Interviewer: The target is a nucleotidyltransferase domain-containing protein from Thermodesulfovibrio.

Target sequence: MKKIRGYKKKYMKIIEQLKNLCLNYYKDRLIAVVVFGSVAKGMFSPVSDVDLLIILKNRKSQYREYSDYYDNVESKISVGDLMVEINPIFKSIRELSIRIPYLWNTEFLILYDKENFFRDFLKKLQEFKEKFLVFHTNPFDYIKVLNDKQGTF

Starting binder: DEIVYIGDDGRAYVEDGSDDDDLISEEELREYLAELFEELREQSKNPSDPRRTKRIARFILNRAENYRRQFAGDPDYQALLDELIRRAEWFLSQ

Co-folded model of the target and the binder:
């Protein structure tokens, strides 16, 4: 418990810097900044990555977005701790879809959400998960995606 | 019905490589890979920002299998990806 809380403070400090740096750099381009994966589930270990979803009005090429993000956001975090890796994923509003599988088995920590864009998306995602996804744990973890015989979701 | 596996990292992914989050046009991918290749080549000759280079290398490796599957029928792209992966792995081993 104490060890988990110690790492939690470290991650939350990094996350708050990420939020502020994203707001400052992206300005009106920024639609949402969302942490997902293990850190969003509260699983703070010394090797946990920060999985970061950055939703933009428009997206440049993936290389250009990552390069600009590194130069203007990640490099400006004032913590000398190199153990924490940040894995950004850049999506435009048109690219965000309920059919993206890495969004199906995760929690979300919403850092910024312009006009509830991401919260509205989550409502649709939850409806899709409840109707079409069946989670199984035996013999291993997998998701069964049910056919939509009556139309597309 | 289809089955989507949950990996050791707890993420769901498709076995057949139809991961939509990395789909880009052929022209955009070609431009992207060329830029990454030139950056990695220059940094191997004249290192100026090794931390940035390692982050770019990891960014490439995290996406490499999707690119390989997306352009599986293009041997020139497969050769470029092979070289890019080799250079990225070298930087991460430093």
């Amino acid at each position: 418990m104490k060890k988990i809380r110690g790492y939690k403070k470290k991650y939350m400090k990094i996350i708050e810097q990420l939020k502020n740096l994203c707001l400052n750099y992206y300005k009106d381009r920024l639609i949402a900044v969302v942490v997902f994966g293990s850190v969003a589930k509260g699983m703070f270990s010394p090797v946990s990555d920060v999985d970061l979803l950055i939703i933009l009005k428009n997206r440049k090429s993936q290389y250009r977005e990552y390069s600009d993000y590194y130069d203007n956001v990640e490099s400006k975090i004032s913590v000398g701790d190199l153990m924490v890796e940040i894995n950004p994923i850049f999506k435009s509003i048109r690219e965000l879809s309920i059919r993206i599988p890495y969004l199906w088995n995760t929690e979300f920590l919403i850092l910024y959400d312009k006009e509830n864009f991401f919260r509205d998306f989550l409502k649709k995602l939850q409806e899709f998960k409840e109707k079409f996804l069946v989670f199984h744990t035996n013999p291993f973890d997998y998701i069964k995606v049910l056919n939509d015989k009556q139309g597309t979701f | 019905d289809e089955i989507v596996y949950i990996g050791d990292d707890g993420r769901a992914y498709v076995e057949d490589g139809s991961d939509d989050d990395d789909l880009i046009s052929e022209e955009e991918l070609r431009e992207y890979l060329a830029e990454l290749f030139e950056e990695l080549r220059e940094q191997s000759k004249n290192p100026s920002d090794p931390r940035r280079t390692k982050r770019i290398a990891r960014f490439i490796l995290n996406r490499a299998e999707n690119y390989r599957r997306q352009f599986a029928g293009d041997p020139d792209y497969q050769a470029l990806l092979d070289e890019l992966i080799r250079r990225a792995e070298w930087f991460l081993s430093q």

Structures and outcomes alike are computed predictions, not experimental measurements.

In the first trial, what's the likely effect of the binder substitution p.Arg52Trp?

Designer: Likely a loss in binding. Arg52, on the binder's second helix, hydrogen-bonds to the target's Ser67, lies against Tyr70 and forms a salt bridge with Asp71. With tryptophan there, the binder has no reliable predicted placement. A rigid, uncharged ring may be a poor replacement for a flexible, positive side chain near an acid. The starting design remains the baseline.

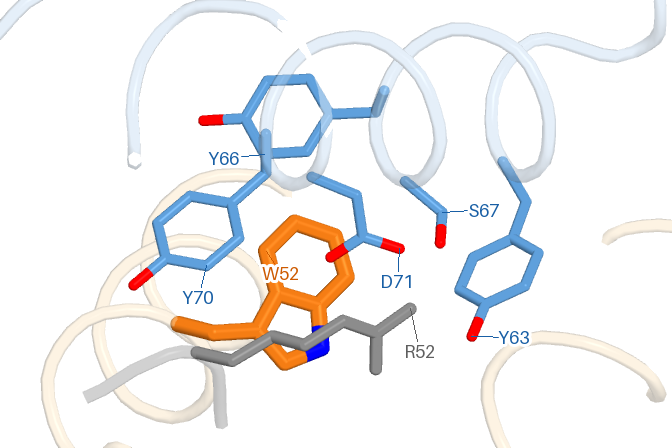
Binder p.Arg52Trp, with the old side chain gray, the new one orange, and target residues including Ser67, Tyr70 and Asp71 blue. The close-ups each come from a single predicted structure, whose polar contacts are dashed; the text follows the consensus of the predictions, so the two can differ.

Interviewer: After p.Val4Glu, how well does this binder bind?

Designer: Probably less well than before, so the baseline stays. Val4, in the binder's first strand, pairs its backbone with target Ile143 and rests its side chain on target Trp104. The variant's binding position is uncertain, but I infer that a charge is costly to bury against that ring.

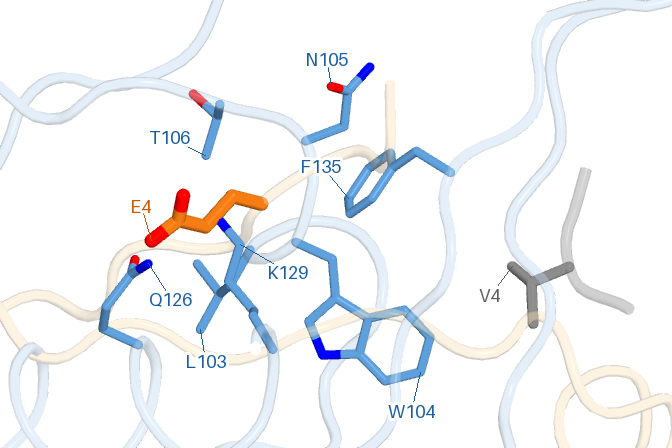
Binder p.Val4Glu, overlaid on the earlier pose, near target Trp104, Asn105 and Lys129.

Interviewer: Imagine a version that differs from the baseline only by p.Val4Ala. How would its affinity compare?

Designer: Its predicted affinity is higher, and it becomes the baseline. Alanine preserves the backbone bond to target Ile143 and the contact with Trp104. Binder Ile6 trades target Tyr142 for Asn105, and binder Leu36 leaves target Tyr63. A smaller nonpolar group may let the strand settle more comfortably.

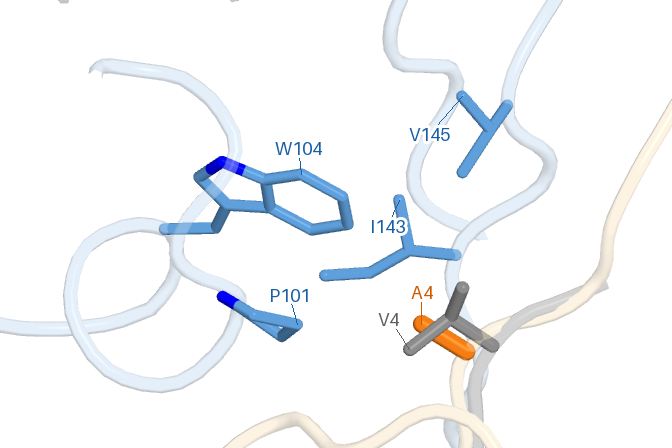
Binder p.Val4Ala among target Pro101, Trp104, Ile143 and Val145.

Interviewer: I'm deciding whether to order p.Glu35Leu/p.Arg51Glu/p.Arg55Gln. Does it bind better or worse than the baseline?

Designer: Far worse, by prediction, so it is set aside. In the baseline, Glu35 on the binder's first helix touches target Tyr63 and pairs with Arg64. On the second helix, Arg51 only grazes target Tyr70, while Arg55 engages the target's Tyr66, Tyr70, Glu74, Glu85 and Ile86 backbone. The variant finds no convincing fit. Removing positive charge near those glutamates is a plausible cause, but the trial cannot separate the substitutions.

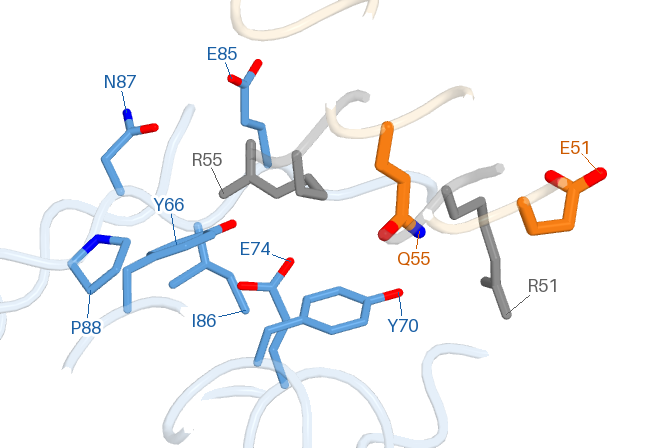
Binder p.Arg51Glu/p.Arg55Gln, overlaid on the earlier pose, near target Tyr66, Tyr70, Glu74 and Glu85.

Interviewer: Predict the consequence of p.Asp19Ser/p.Ile56Phe for target engagement.

Designer: Probably stronger engagement, and both enter the baseline. Phe56, on the binder's second helix, sits against target Tyr63 and Tyr66 just as isoleucine does, and its broader ring may fill that aromatic patch better. Binder loop residue 19 stays peripheral, shifting from target Arg99 and Ile100 toward Pro101. Binder Glu28 also gains a salt bridge to target Arg59. Neither substitution can take sole credit.

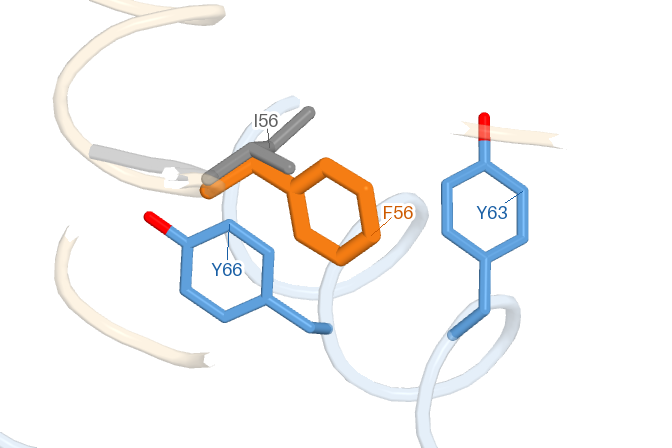
Binder p.Ile56Phe beside target Tyr63 and Tyr66.

Interviewer: Now p.Arg58Ile: keep or toss, binding-wise?

Designer: Either, since predicted binding is about the same, and the baseline stands. Arg58, on the binder's second helix, only brushes target Glu85 here, and isoleucine is similarly marginal against Glu85 and Asn87. Binder Leu36 regains target Tyr63, while binder Glu28 loses its bridge to target Arg59.

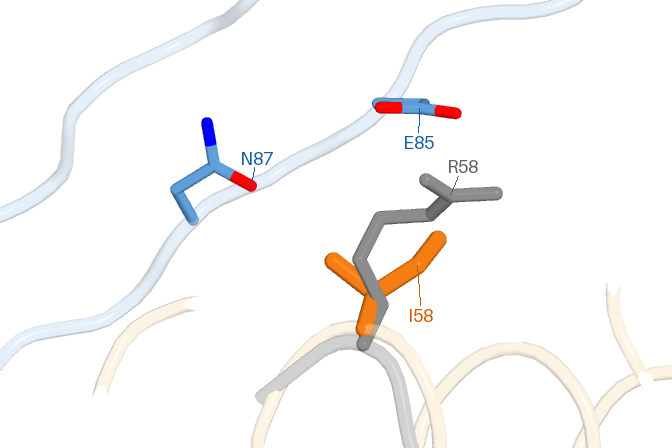
Binder p.Arg58Ile near target Glu85 and Asn87.

Interviewer: What's the likely effect of p.Arg58Ser?

Designer: Likely no real change, so arginine stays. Serine makes no lasting contact with the target, which suggests that the arginine's glancing touch on target Glu85 contributes little in this baseline.

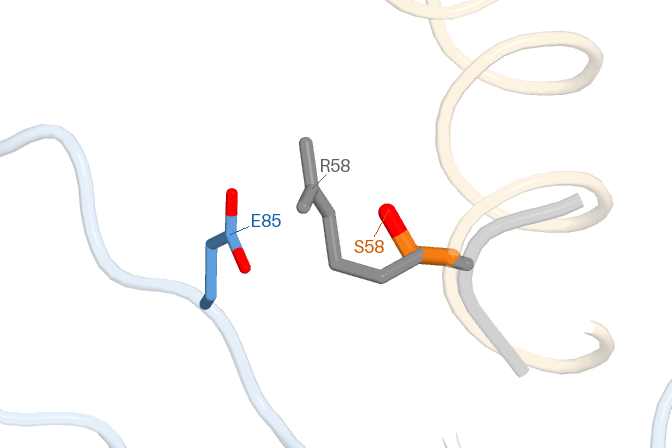
Binder p.Arg58Ser with target Glu85.

Interviewer: After p.Glu2Asp/p.Asp20Asn/p.Asp22Pro, how well does it bind?

Designer: Probably about as well as before, and none is carried forward. In the binder's first strand, the shorter Asp2 stops packing against target Val145 but retains the backbone hydrogen bond. Binder loop residues 20 and 22 give up only faint contacts around target Lys91 and Arg99, so apparently little is at stake.

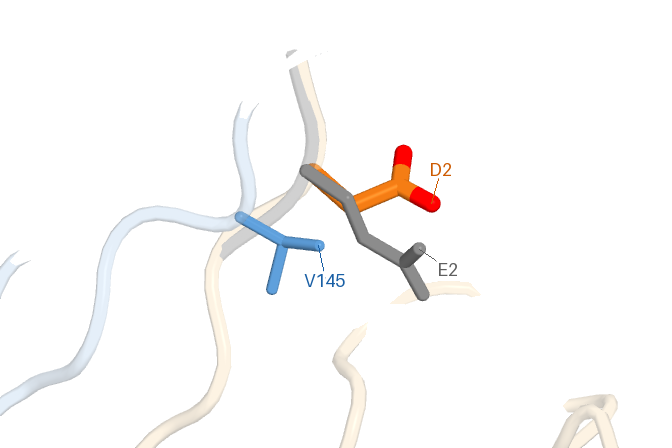
Binder p.Glu2Asp beside target Val145.

Interviewer: Suppose the only difference is p.Arg55His. How would affinity compare?

Designer: Lower predicted affinity than the baseline, which keeps its arginine. Histidine still contacts target Tyr66 and Tyr70, but loses the salt bridge to Glu74 and the hydrogen bond to the Ile86 backbone. It is shorter and mostly neutral, so I infer that this position needs reach and charge as well as packing.

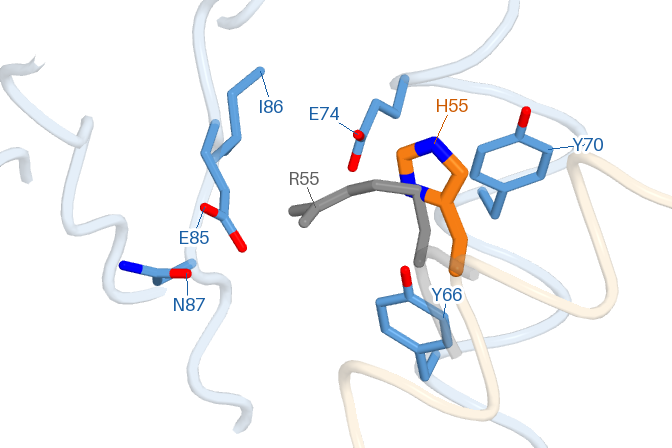
Binder p.Arg55His among target Tyr66, Tyr70, Glu74 and Ile86.

Interviewer: If I order p.Glu31Asp, should I expect better or worse binding?

Designer: Neither; expect about the same. Shortening this residue on the binder's first helix removes its hydrogen bond to target Ser61, and binder Tyr32 loses touch with target Gln62. Those contacts seem dispensable here. The baseline is unchanged.

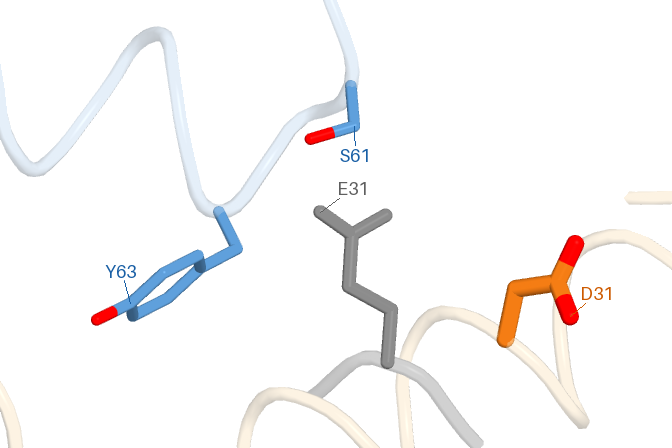
Binder p.Glu31Asp near target Ser61 and Tyr63.

Interviewer: What do you predict p.Arg52Glu/p.Phe59Leu does to engagement?

Designer: Probably much weaker engagement, so both are dropped. No dependable arrangement of the complex emerges. Glutamate puts a negative charge where binder Arg52 pairs with target Asp71. Leucine removes the ring that Phe59, on the same helix, sets against target Tyr66, Pro88 and Phe90. Repulsion, lost packing or both could be responsible.

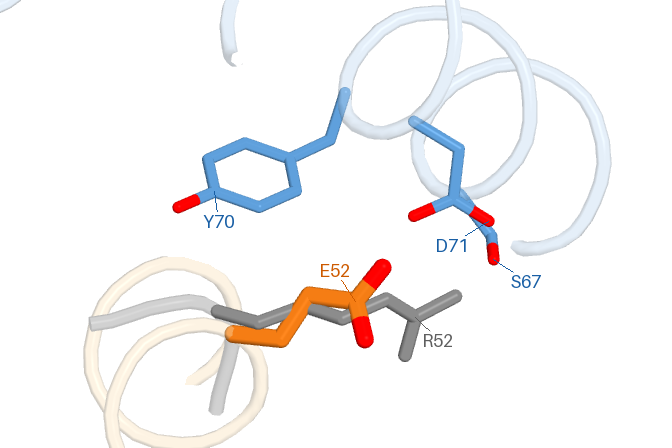
Binder p.Arg52Glu with target Ser67, Tyr70 and Asp71.

Interviewer: And p.Asp1Ile/p.Glu28His/p.Glu31Arg: keep or toss?

Designer: Toss; predicted binding worsens sharply. In the baseline, the binder's terminal Asp1 forms a salt bridge with target Lys144 and also contacts Leu146 and Asn147. On the first helix, Glu28 pairs with target Arg59, and Glu31 bonds to target Ser61. The variant cannot be placed with confidence. Stripping acids that face basic target regions may explain that, though no single substitution is isolated.

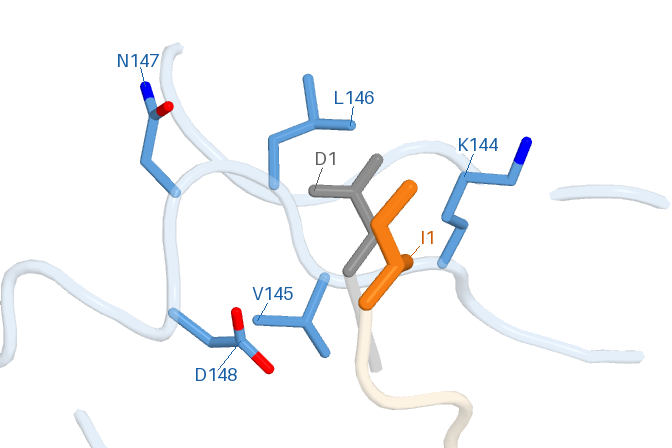
Binder p.Asp1Ile beside target Lys144, Leu146 and Asn147.

Interviewer: What's the likely effect of p.Tyr32Asp?

Designer: Likely a large gain in binding, making this the baseline. Tyr32, on the binder's first helix, leans on target Gln62 and Tyr63, whereas aspartate hydrogen-bonds to the Tyr63 backbone. Small acidic side chains often suit exposed backbone amides near the start of a helix, which may be the advantage here.

Contacts shift elsewhere too. Binder Ser19, Glu35 and Leu36 pick up target Tyr102, Ser61 and Tyr63, respectively, while binder Arg52, Arg55 and Arg63 lose hydrogen bonds to target Ser67, Tyr66 and Pro88. Removing the bulky ring may let the whole binder reseat.

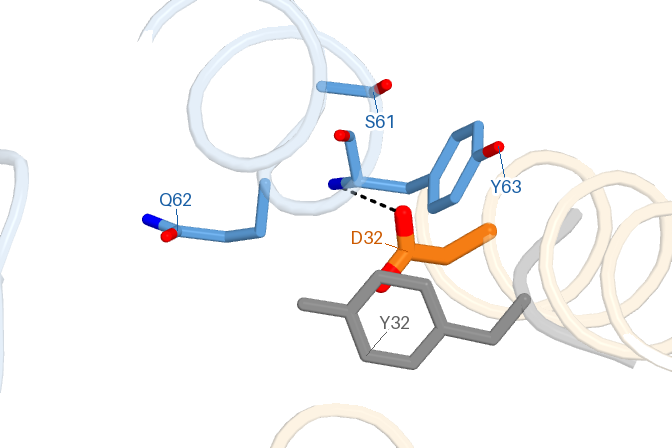
Binder p.Tyr32Asp, with the old binder overlaid on the new pose, near target Ser61, Gln62 and Tyr63.

Interviewer: How well does it bind after p.Asp21Asn/p.Glu35Leu?

Designer: Probably better than before, and both are carried forward. Binder Leu35 gives up glutamate's hydrogen bond to target Ser61 and salt bridge to Arg64, lying against Tyr63 and Arg64 instead. Binder Glu31 takes over that bridge, and Asp32 adds a bond to the target's Gln62 backbone. In the binder's loop, Asn21 keeps target Ile100 but loses Ser97. The helix may benefit from nonpolar packing while a neighbour handles the charge, although either substitution could drive the gain. Leu35 also appears in the earlier rejected combination, so a failed group need not condemn every member.

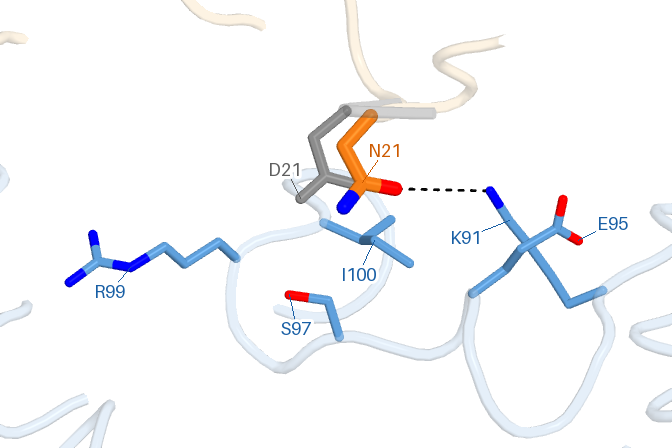
Binder p.Asp21Asn near target Ser97, Arg99 and Ile100.

Interviewer: Imagine the baseline with p.Glu2Met/p.Asp22Thr/p.Arg58Lys. How would its affinity compare?

Designer: Its modelled affinity is higher, so it becomes the baseline. Binder Met2 adds packing against target Val145 to the existing backbone bond. Thr22 removes a negative charge close to target Glu95, rests against that residue and hydrogen-bonds to target Lys91. Lys58 forms a salt bridge with target Glu85, where arginine has no stable contact. Meanwhile, binder Asn21 leaves target Ile100, and binder Arg52 loses its bridge to target Asp71. Each substitution could help, but their shares are unknown.

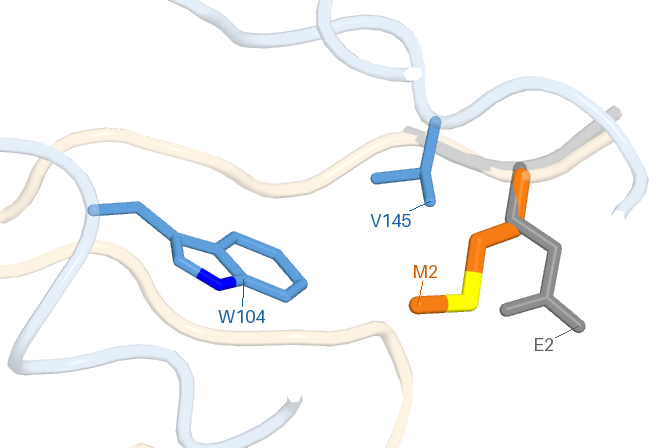
Binder p.Glu2Met with target Trp104 and Val145.

Interviewer: I'm considering ordering p.Met2Phe. Better or worse than the baseline?

Designer: Neither; it is predicted to be about the same, and methionine stays. Phenylalanine makes the same backbone bond and packing contact with target Val145, so the ring appears to add nothing.

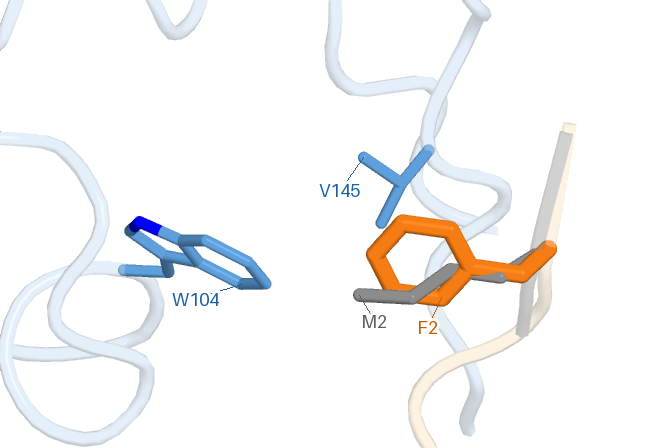
Binder p.Met2Phe with target Trp104 and Val145.

Interviewer: Predict the consequence of p.Asn21Leu/p.Glu39Asp/p.Phe59Leu for engagement.

Designer: Probably far weaker engagement, so the baseline holds. Binder Leu21 exchanges a bond to the target's Arg99 backbone for contact with Pro101 and Phe153. On the binder's first helix, the shorter Asp39 still touches target Tyr63 but no longer hydrogen-bonds to it. Binder Leu59 keeps target Tyr66 and loses Gln62 and Tyr63. Despite some new contacts nearby, I suspect a looser hold around target Tyr63, without being able to blame one substitution.

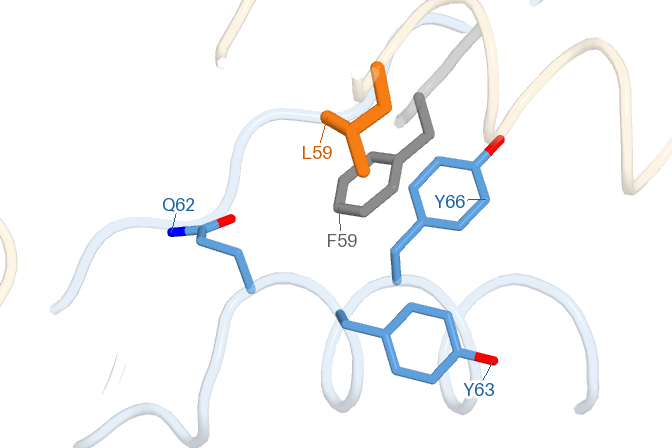
Binder p.Phe59Leu near target Gln62, Tyr63 and Tyr66.

Interviewer: Then p.Phe59Ile: keep or toss, binding-wise?

Designer: Toss; binding is predicted to worsen. Phenylalanine spans target Gln62, Tyr63 and Tyr66, while isoleucine reaches only Tyr66. Binder Glu28, Asp32 and Arg52 gain contacts with target Gln62, Tyr63 and Asp71, apparently without compensating. As a lone substitution, this supports the inference that the broad ring matters, which also fits both trials containing Leu59.

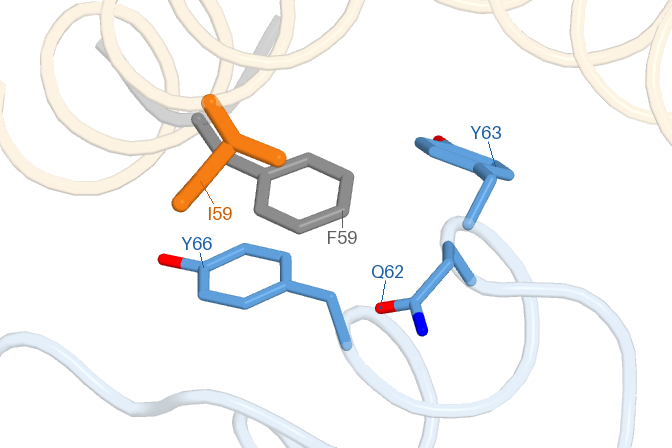
Binder p.Phe59Ile near target Gln62, Tyr63 and Tyr66.

Interviewer: Which design comes out best overall?

Designer: The one carrying p.Glu2Met/p.Val4Ala/p.Asp19Ser/p.Asp21Asn/p.Asp22Thr/p.Tyr32Asp/p.Glu35Leu/p.Ile56Phe/p.Arg58Lys. It is predicted to bind far better than the start, with a confidently modelled interface.

Its sequence: DMIAYIGDDGRAYVEDGSSDNTLISEEELREDLALLFEELREQSKNPSDPRRTKRFAKFILNRAENYRRQFAGDPDYQALLDELIRRAEWFLSQ

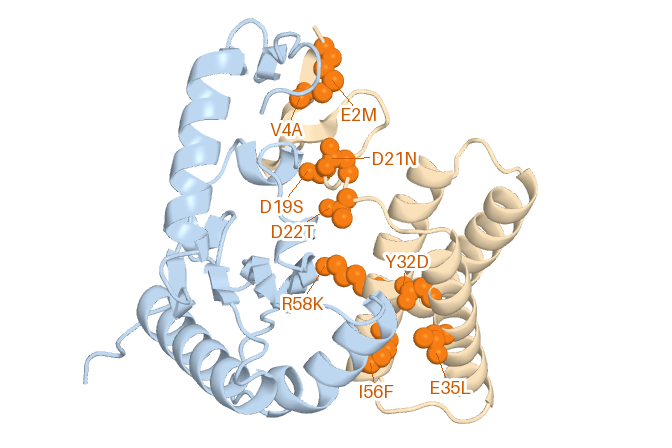
The whole final complex, with the target pale blue, the binder pale orange and side chains that differ from the start as orange spheres.

Interviewer: So what does this target want from a binder?

Designer: The predictions favor a binder strand whose positions 2, 4 and 6 pair with the backbone of target Val145, Ile143 and Asp141. Position 4 does best small and nonpolar beside target Trp104, while position 2 is tolerant. The binder's loop at 19 to 22 offers polar contacts, though their individual value is untested.

Around target Tyr63 and Tyr66, the predictions favor binder Phe59 for packing and Asp32 for backbone hydrogen bonding. Phe56 and Leu35 fit there too, with support only from combined substitutions. They also favor complementary charges: binder Arg55 reaching target Glu74 and Glu85, and binder acids facing target Arg59 and Arg64. Binder Arg52 is worth retaining, though its bridge to target Asp71 seems dispensable.

They argue against glutamate at binder position 4, tryptophan at 52, histidine at 55, a smaller aliphatic residue at 59, and stripping away several complementary charges at once.